# Mutating a minibinder against a Lactococcus nuclear transport factor 2 family protein

The target was a nuclear transport factor 2 family protein from Lactococcus.

Target sequence: MEDAKKIIILYKDLNDWMVSKQTARLGRLFTEEAYLKHMTGYIQPITEWLEQIDSGEIKYFESTEENVKVLEINNHSAKLLGKNQVKAQVWGSMWSGGLQQIYHFVKINDVWRITGSEASSY

Starting binder sequence: MSKEERRREMREFVRKFKEEIGPVIGSEELALFIIFMLSLDPEQRERQLKKAKALKNSDPEKFRELLKSMENKSFEEFMRELEEEAERVRREQ

Computed backbone of the complex, before any changes:
């Protein structure tokens, strides 16, 4: 399978598993020191984000893909832009809107993993 | 602070914040403001909460406008505007 197709599938799995709360599966997609940079500029460690999904502080109800594009890719790293319409509850408050994310990937032992992301609204 | 203590402190802050700020704004603005506040240490959270309350109480329409604009601004721009508006309403008292 072409590497560009692999990271697109990974992005789709990521969003599906956020909605289904498959936090063990989500965790395996990331490197140990991966981060998520929220729209507000908060840089959140993956372990904290996964814990908040498990405990229910963050809930994803829907994530509908509008666009996904591989921005850069080579033999060991990649960058992907994803645009999804998201419906979520953040610490008890509902949020819905366009969520644009840049995902950074590395290829380790022939497996792609996420090293971080930056979010913005669109 | 332990992970459990951090989570408990965050929960308590969010409960207080929603009671004091939540009635004035929509849920989407509140969600973004919560993420922002939780990125700050506890002392900074209390300082920013005081500014938000001052603006909310003195000029709730301007407060609502400011929060609606969060999605279109950098973090630094939002912080600066909140400071300016909180100072403006303090001077007008």
């Amino acid at each position: 399978m072409e590497d560009a197709k692999k990271i697109i599938i990974l992005y789709k799995d990521l969003n599906d598993w956020m909605v289904s709360k498959q936090t063990a599966r989500l965790g395996r997609l990331f490197t140990e020191e991966a981060y998520l940079k929220h729209m507000t500029g908060y840089i959140q460690p993956i372990t904290e984000w996964l814990e908040q999904i498990d405990s229910g502080e963050i809930k994803y109800f829907e994530s509908t893909e509008e666009n996904v594009k591989v921005l850069e890719i080579n033999n060991h790293s990649a960058k992907l832009l994803g645009k999804n319409q998201v419906k979520a509850q953040v610490w008890g408050s509902m949020w819905s809107g366009g969520l644009q994310q840049i995902y950074h990937f590395v290829k380790i032992n022939d497996v792609w993993r996420i090293t971080g992301s930056e979010a913005s609204s669109y | 602070m332990s992970k459990e203590e951090r989570r408990r402190e965050m929960r308590e802050f969010v409960r207080k914040f929603k009671e004091e700020i939540g009635p004035v704004i929509g849920s989407e603005e509140l969600a973004l403001f919560i993420i922002f506040m939780l990125s700050l240490d506890p002392e900074q959270r209390e300082r920013q909460l005081k500014k938000a309350k001052a603006l909310k109480n003195s000029d709730p329409e301007k407060f609502r406008e400011l929060l609606k604009s969060m999605e279109n601004k950098s973090f630094e721009e939002f912080m600066r505007e909140l400071e300016e508006e909180a100072e403006r309403v303090r001077r007008e008292q």

Nothing was measured in a laboratory; every structure and outcome here is a computed prediction.

## 1. Positions 6, 31 and 36

Mutating the binder's arginine 6 to valine, alanine 31 to valine and phenylalanine 36 to leucine was a non-event for predicted binding. Val6 gave up a hydrogen bond to target Tyr42 and a salt bridge with Glu48, while Leu36 lost target Thr40. Val31 kept target Val90 and Ser93 and added Trp95, although nearby Glu28 lost its backbone bond to target Met94. Gains and losses may have cancelled, and the starting design remained the parent.

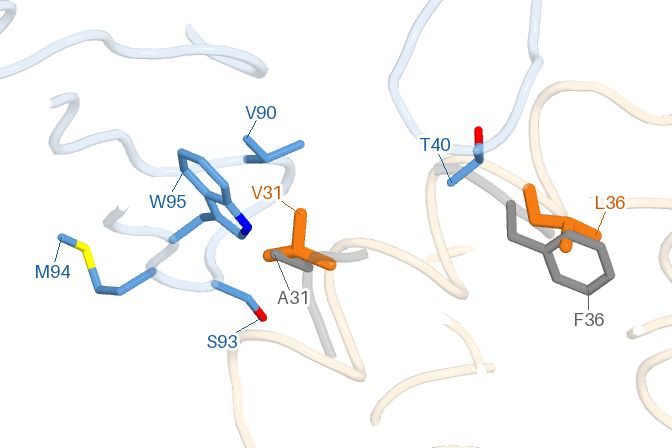
Alanine 31 to valine and phenylalanine 36 to leucine (old side chains gray, new orange), with target Thr40, Val90, Ser93 and Trp95 in blue. These views use one predicted model apiece and draw its polar contacts as dashes; the description keeps to bonds found in a majority of the models.

## 2. Position 71

Predicted binding improved with glutamate 71 to serine. In the binder's fourth helix, Glu71 had only grazed target Trp95 and Ser121, and Ser71 made no lasting contact. Binder Arg6 also lost its hydrogen bond to target Tyr42, so the contacts did not explain the gain. This candidate became the parent.

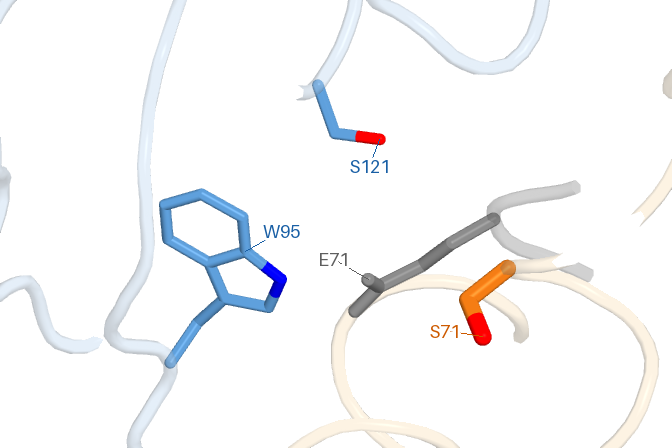
Glutamate 71 to serine, with target Trp95 and Ser121.

## 3. Positions 27, 30 and 39

Versus the parent, a candidate combining serine 27 to aspartate, leucine 30 to methionine and serine 39 to asparagine was predicted to bind worse. All three second-helix positions kept their target partners, respectively Met94, Ser93 and Tyr42, and Asp27 added contact with Ser93. Binder Arg6 lost its salt bridge to target Glu48, but the first candidate had tolerated that loss, leaving the cause unclear.

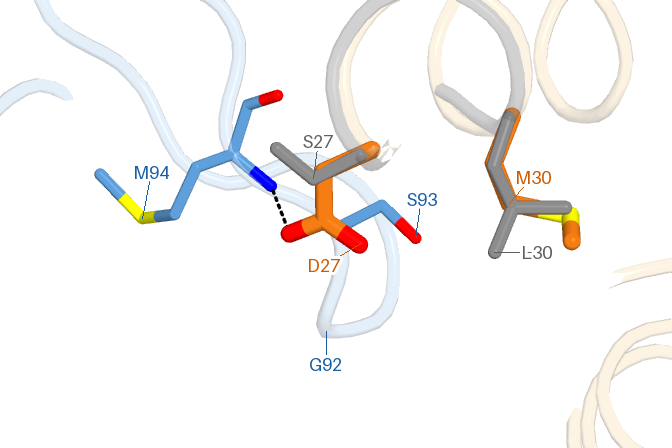
Serine 27 to aspartate and leucine 30 to methionine, with target Gly92, Ser93 and Met94.

## 4. Position 35

Isoleucine 35 to phenylalanine was a loss for predicted binding. From the second helix, Ile35 had nestled among target His38, Thr40, Tyr42 and Val90. The ring reached target Ile58 but gave up Thr40, suggesting that this site suited a compact, branched side chain better than a broad aromatic one.

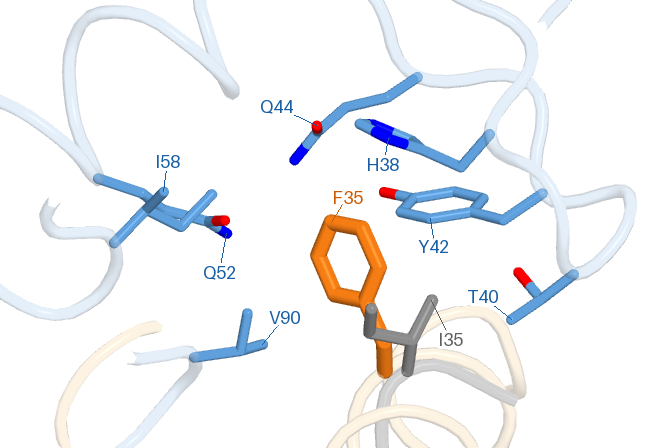
Isoleucine 35 to phenylalanine, with target His38, Thr40, Tyr42, Ile58 and Val90.

## 5. Position 18

Modelled binding worsened with lysine 18 to glutamine. In the first helix, both residues hydrogen-bonded to the backbone of target Trp91. Lysine's charge or reach may have mattered in this parent, but the contacts offered no explanation.

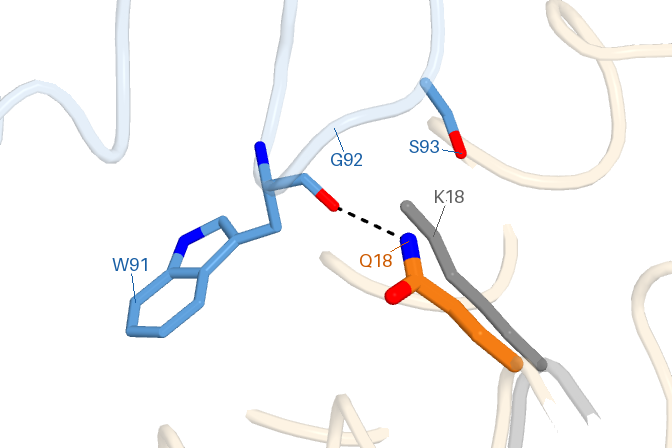
Lysine 18 to glutamine, with target Trp91, Gly92 and Ser93.

## 6. Position 18 again

Compared with the parent, the candidate carrying lysine 18 to tyrosine was expected to bind less well. Tyr18 kept the bond to the target's Trp91 backbone and added hydrogen bonding to Ser93. The extra bonding could not account for the decline, and lysine stayed.

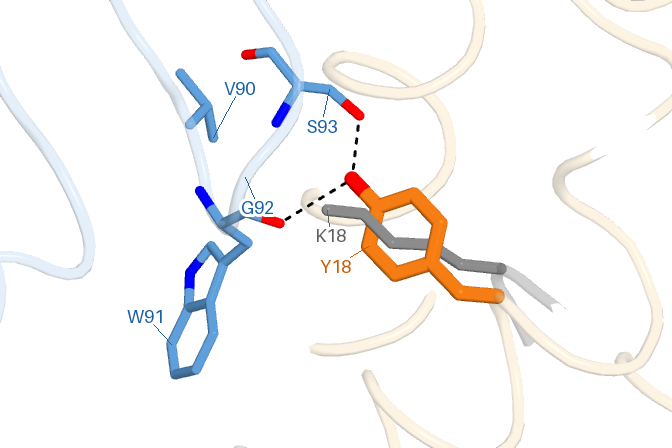
Lysine 18 to tyrosine, with target Val90, Trp91, Gly92 and Ser93.

## 7. Positions 30 and 39

Leucine 30 to methionine with serine 39 to leucine was a large loss for predicted binding. Leu30 had rested on target Ser93 and Ser39 on target Tyr42, but the candidate could not be placed reliably. Because Met30 had kept its contact in candidate 3, crowding by Leu39 was the likelier, though unproven, cause.

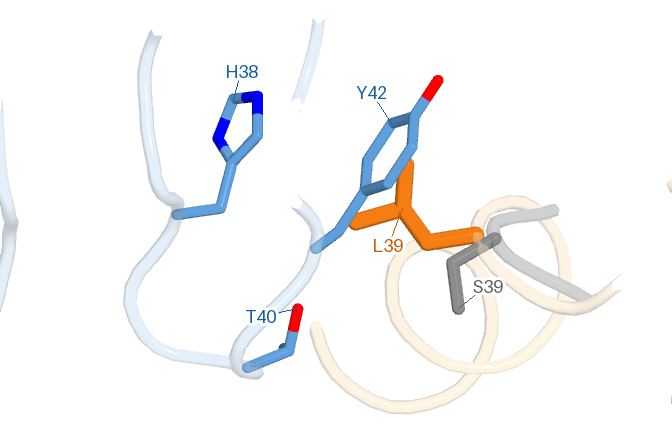
Serine 39 to leucine, overlaid on the parent's pose, with target His38, Thr40 and Tyr42.

## 8. Positions 27 and 31

Predicted binding fell sharply with serine 27 to asparagine and alanine 31 to serine. In the parent, Ser27 hydrogen-bonded to the target's Met94 backbone, and Ala31 lay against target Val90 and Ser93. No trustworthy arrangement emerged for the candidate. A longer side chain might have spoiled the bond, or a hydroxyl might have been costly to bury, but neither mutation was tested alone.

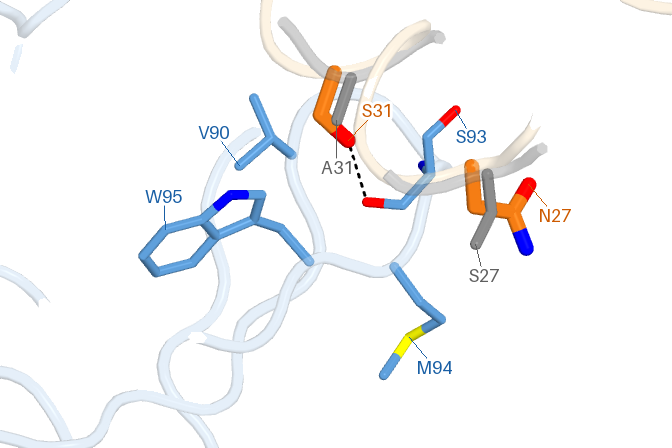
Alanine 31 to serine and serine 27 to asparagine, with target Val90, Ser93, Met94 and Trp95.

## 9. Positions 7, 18 and 31

Against the parent, arginine 7 to lysine, lysine 18 to serine and alanine 31 to glutamine together gave far weaker predicted binding. Arg7 had merely brushed target Glu51, Ser55 and Glu57, and the candidate's placement was too uncertain to assign new contacts. Ser18 may have been too short to reach target Trp91, or Gln31 too large and polar to lie against target Val90.

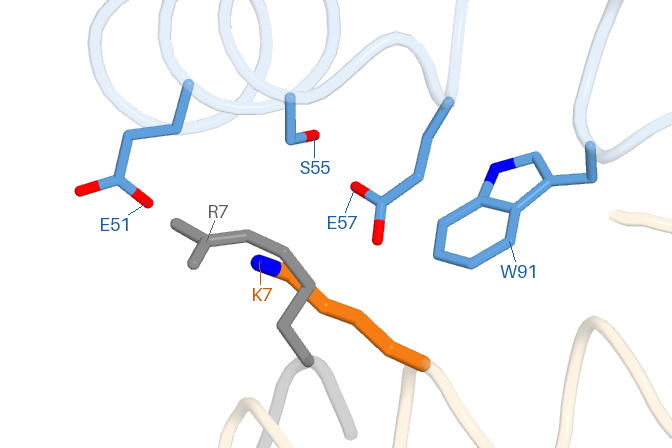
Arginine 7 to lysine, with target Glu51, Ser55, Glu57 and Trp91.

## 10. Positions 27, 38 and 75

Serine 27 to leucine, leucine 38 to serine and phenylalanine 75 to methionine amounted to a heavy loss for modelled binding. The original residues had engaged the target's Met94 backbone, Trp91 and Thr40, respectively, and the candidate yielded no dependable complex. A hydrogen-bonding hydroxyl, a branched hydrocarbon and an aromatic ring were replaced at once, so any could have mattered.

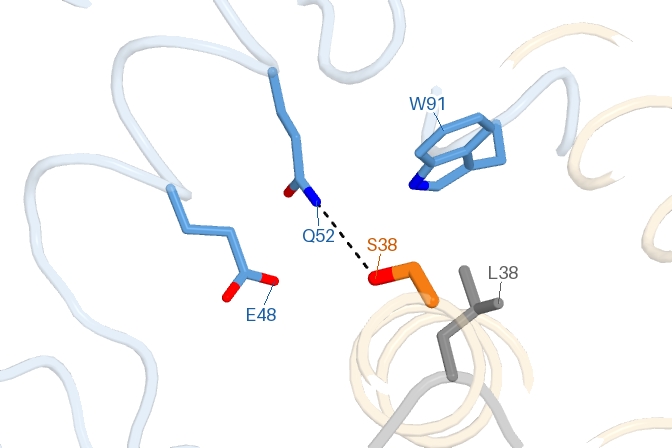
Leucine 38 to serine, with target Glu48, Gln52 and Trp91.

## 11. Positions 24, 28 and 32

Predicted binding held with valine 24 to alanine, glutamate 28 to arginine and leucine 32 to methionine. Position 24 had no stable target contact before or after. Arg28 lost the hydrogen bonds to target Ser96 but preserved the backbone bond with Met94 and the packing against Trp95, suggesting that negative charge was dispensable here. Met32 retained only target Met39, losing Thr40 and Trp95, while binder Ala31 picked up Trp95. The parent still carried only the Ser71 mutation.

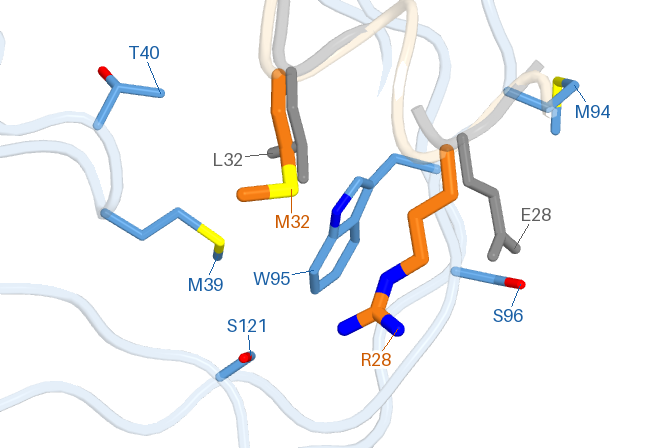
Glutamate 28 to arginine and leucine 32 to methionine, with target Met39, Thr40, Met94, Trp95 and Ser96.

## 12. Positions 18, 35 and 38

Versus the parent, a candidate with lysine 18 to glutamine, isoleucine 35 to valine and leucine 38 to glutamine was predicted to bind better. Gln18 bonded to target Ser93 instead of the Trp91 backbone. Val35 kept target His38, Thr40 and Tyr42 but released Val90, and binder Arg6 lost its salt bridge to target Glu48.

Gln38 retained leucine's contact with target Trp91, added Tyr42 and hydrogen-bonded to Gln52. Glutamine can lay its methylene groups against aromatic rings while its amide meets a polar partner, which plausibly suited this site. No mutation could be credited separately, however, and Gln18 alone had been unfavorable. All three passed into the new parent.

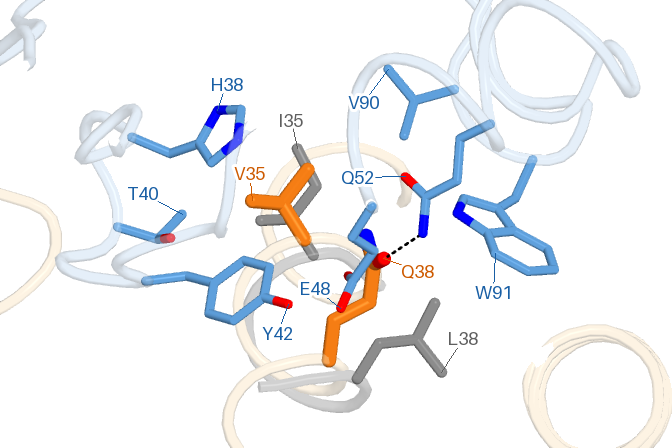
Isoleucine 35 to valine and leucine 38 to glutamine, with target His38, Thr40, Tyr42, Gln52 and Trp91.

## 13. Position 38

Glutamine 38 to arginine was a major loss for predicted binding. Gln38 had joined target Tyr42, Trp91 and Gln52, whereas the arginine candidate had no reliable placement. Since leucine and glutamine had both fitted, the site probably preferred a neutral side chain of medium length.

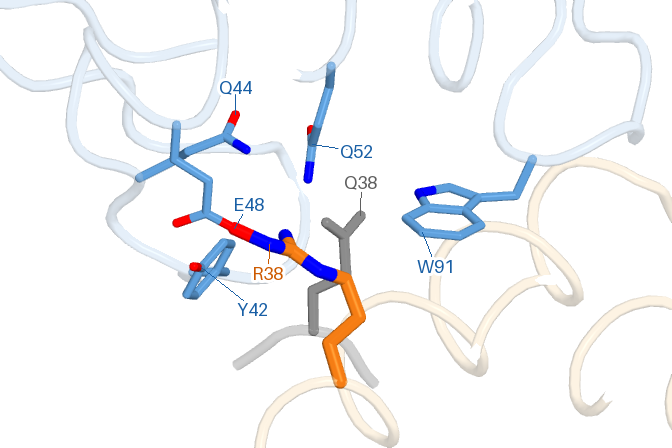
Glutamine 38 to arginine, with target Tyr42, Glu48, Gln52 and Trp91.

## 14. Position 31

Computed binding worsened greatly with alanine 31 to tyrosine. Ala31 had touched target Ser93, and the ring met Val90 and Trp95 instead. Binder Ser27 and Glu28 both lost their bonds to the target's Met94 backbone, and binder Arg7 lost its salt bridge to target Glu51. The bulky ring probably forced the second helix out of position, which a new bond from binder Gln38 to target Trp91 did not offset.

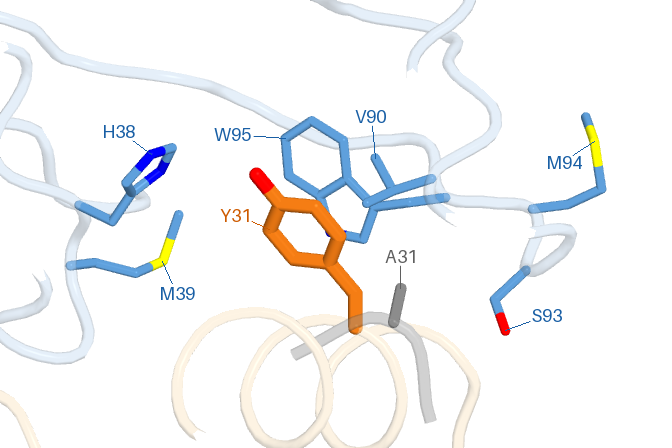
Alanine 31 to tyrosine, with target Val90, Ser93, Met94 and Trp95.

## 15. Positions 6, 7 and 28

Relative to the parent, arginine 6 to glycine, arginine 7 to tyrosine and glutamate 28 to arginine gave much poorer predicted binding. Neither residue at position 6 held a steady contact, although glycine can destabilize a helix. Tyr7 traded the salt bridge with target Glu51 for packing against Trp91. Arg28 kept target Trp95 but lost the bonds to Met94 and Ser96. Its tolerance in candidate 11 pointed tentatively toward the first-helix mutations.

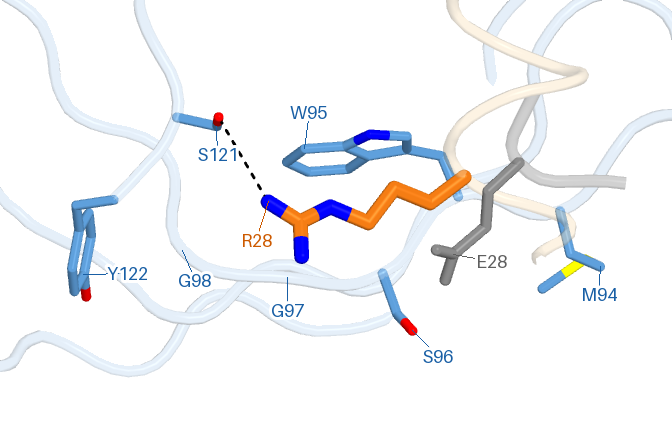
Glutamate 28 to arginine, with target Met94, Trp95 and Ser96.

## 16. Positions 3 and 28

Lysine 3 to serine with glutamate 28 to asparagine was a gain for predicted binding. Early in the first helix, Ser3 replaced lysine's packing and salt bridge with a hydrogen bond to the same target residue, Glu51. Asn28 kept the bonds to the target's Met94 and Ser96 backbones and the contact with Trp95, losing only the bond to the Ser96 side chain. Shorter, neutral residues apparently sufficed, though the contacts did not reveal why they did better. Both were kept.

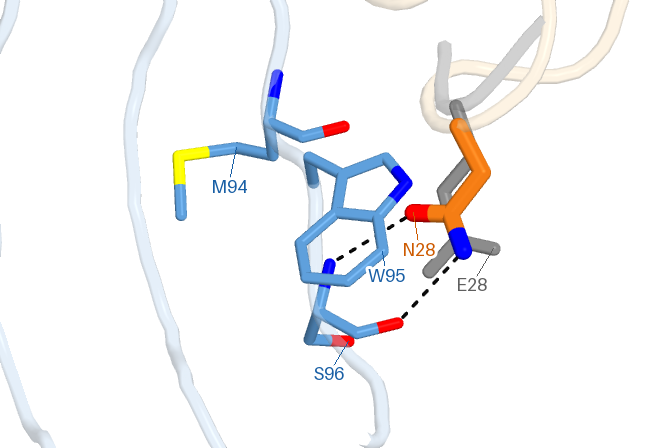
Glutamate 28 to asparagine, with target Met94, Trp95 and Ser96.

## The resulting design

Candidate 16 was the best overall, with a confidently modelled interface and far better predicted binding than the starting design. Its new residues were Ser3, Gln18, Asn28, Val35, Gln38 and Ser71.

Final binder sequence: MSSEERRREMREFVRKFQEEIGPVIGSNELALFIVFMQSLDPEQRERQLKKAKALKNSDPEKFRELLKSMSNKSFEEFMRELEEEAERVRREQ

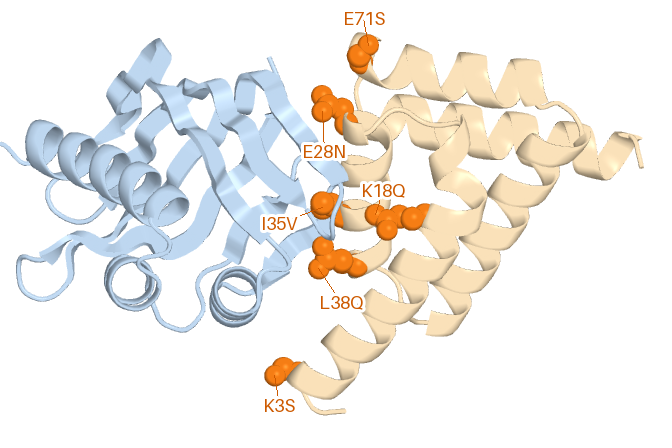
The whole final complex, with the target pale blue, the binder pale orange and the side chains that differ from the start as orange spheres.

## What this target wants from a binder

The predictions favored an interface carried by two binder helices. In the first, Met10 and Val14 supplied nonpolar cover for target Trp91, helped by Ile34 from the second. Arg7 and Arg11 flanked that residue while pairing with target Glu51 and Glu57. Position 3 accepted a small hydrogen-bond donor. At position 18, lysine beat both single replacements, and glutamine advanced only alongside Val35 and Gln38.

In the second helix, the predictions favored serine at 27 and asparagine at 28 along the target backbone from Met94 to Ser96, a small nonpolar residue at 31, a compact branched one at 35, a medium-sized neutral one such as glutamine at 38, and serine at 39. Binder Leu32, Phe36 and the fifth helix's Phe75 provided hydrophobic packing around target Thr40. At peripheral position 71, serine was preferred to glutamate.

The clearest predicted liabilities were aromatic bulk at binder positions 31 and 35 and arginine at 38. Larger residues at 27 or 39, polar ones at 31, serine at 38 and replacement of Arg7 also appeared worth avoiding, although that evidence came only from combined mutations.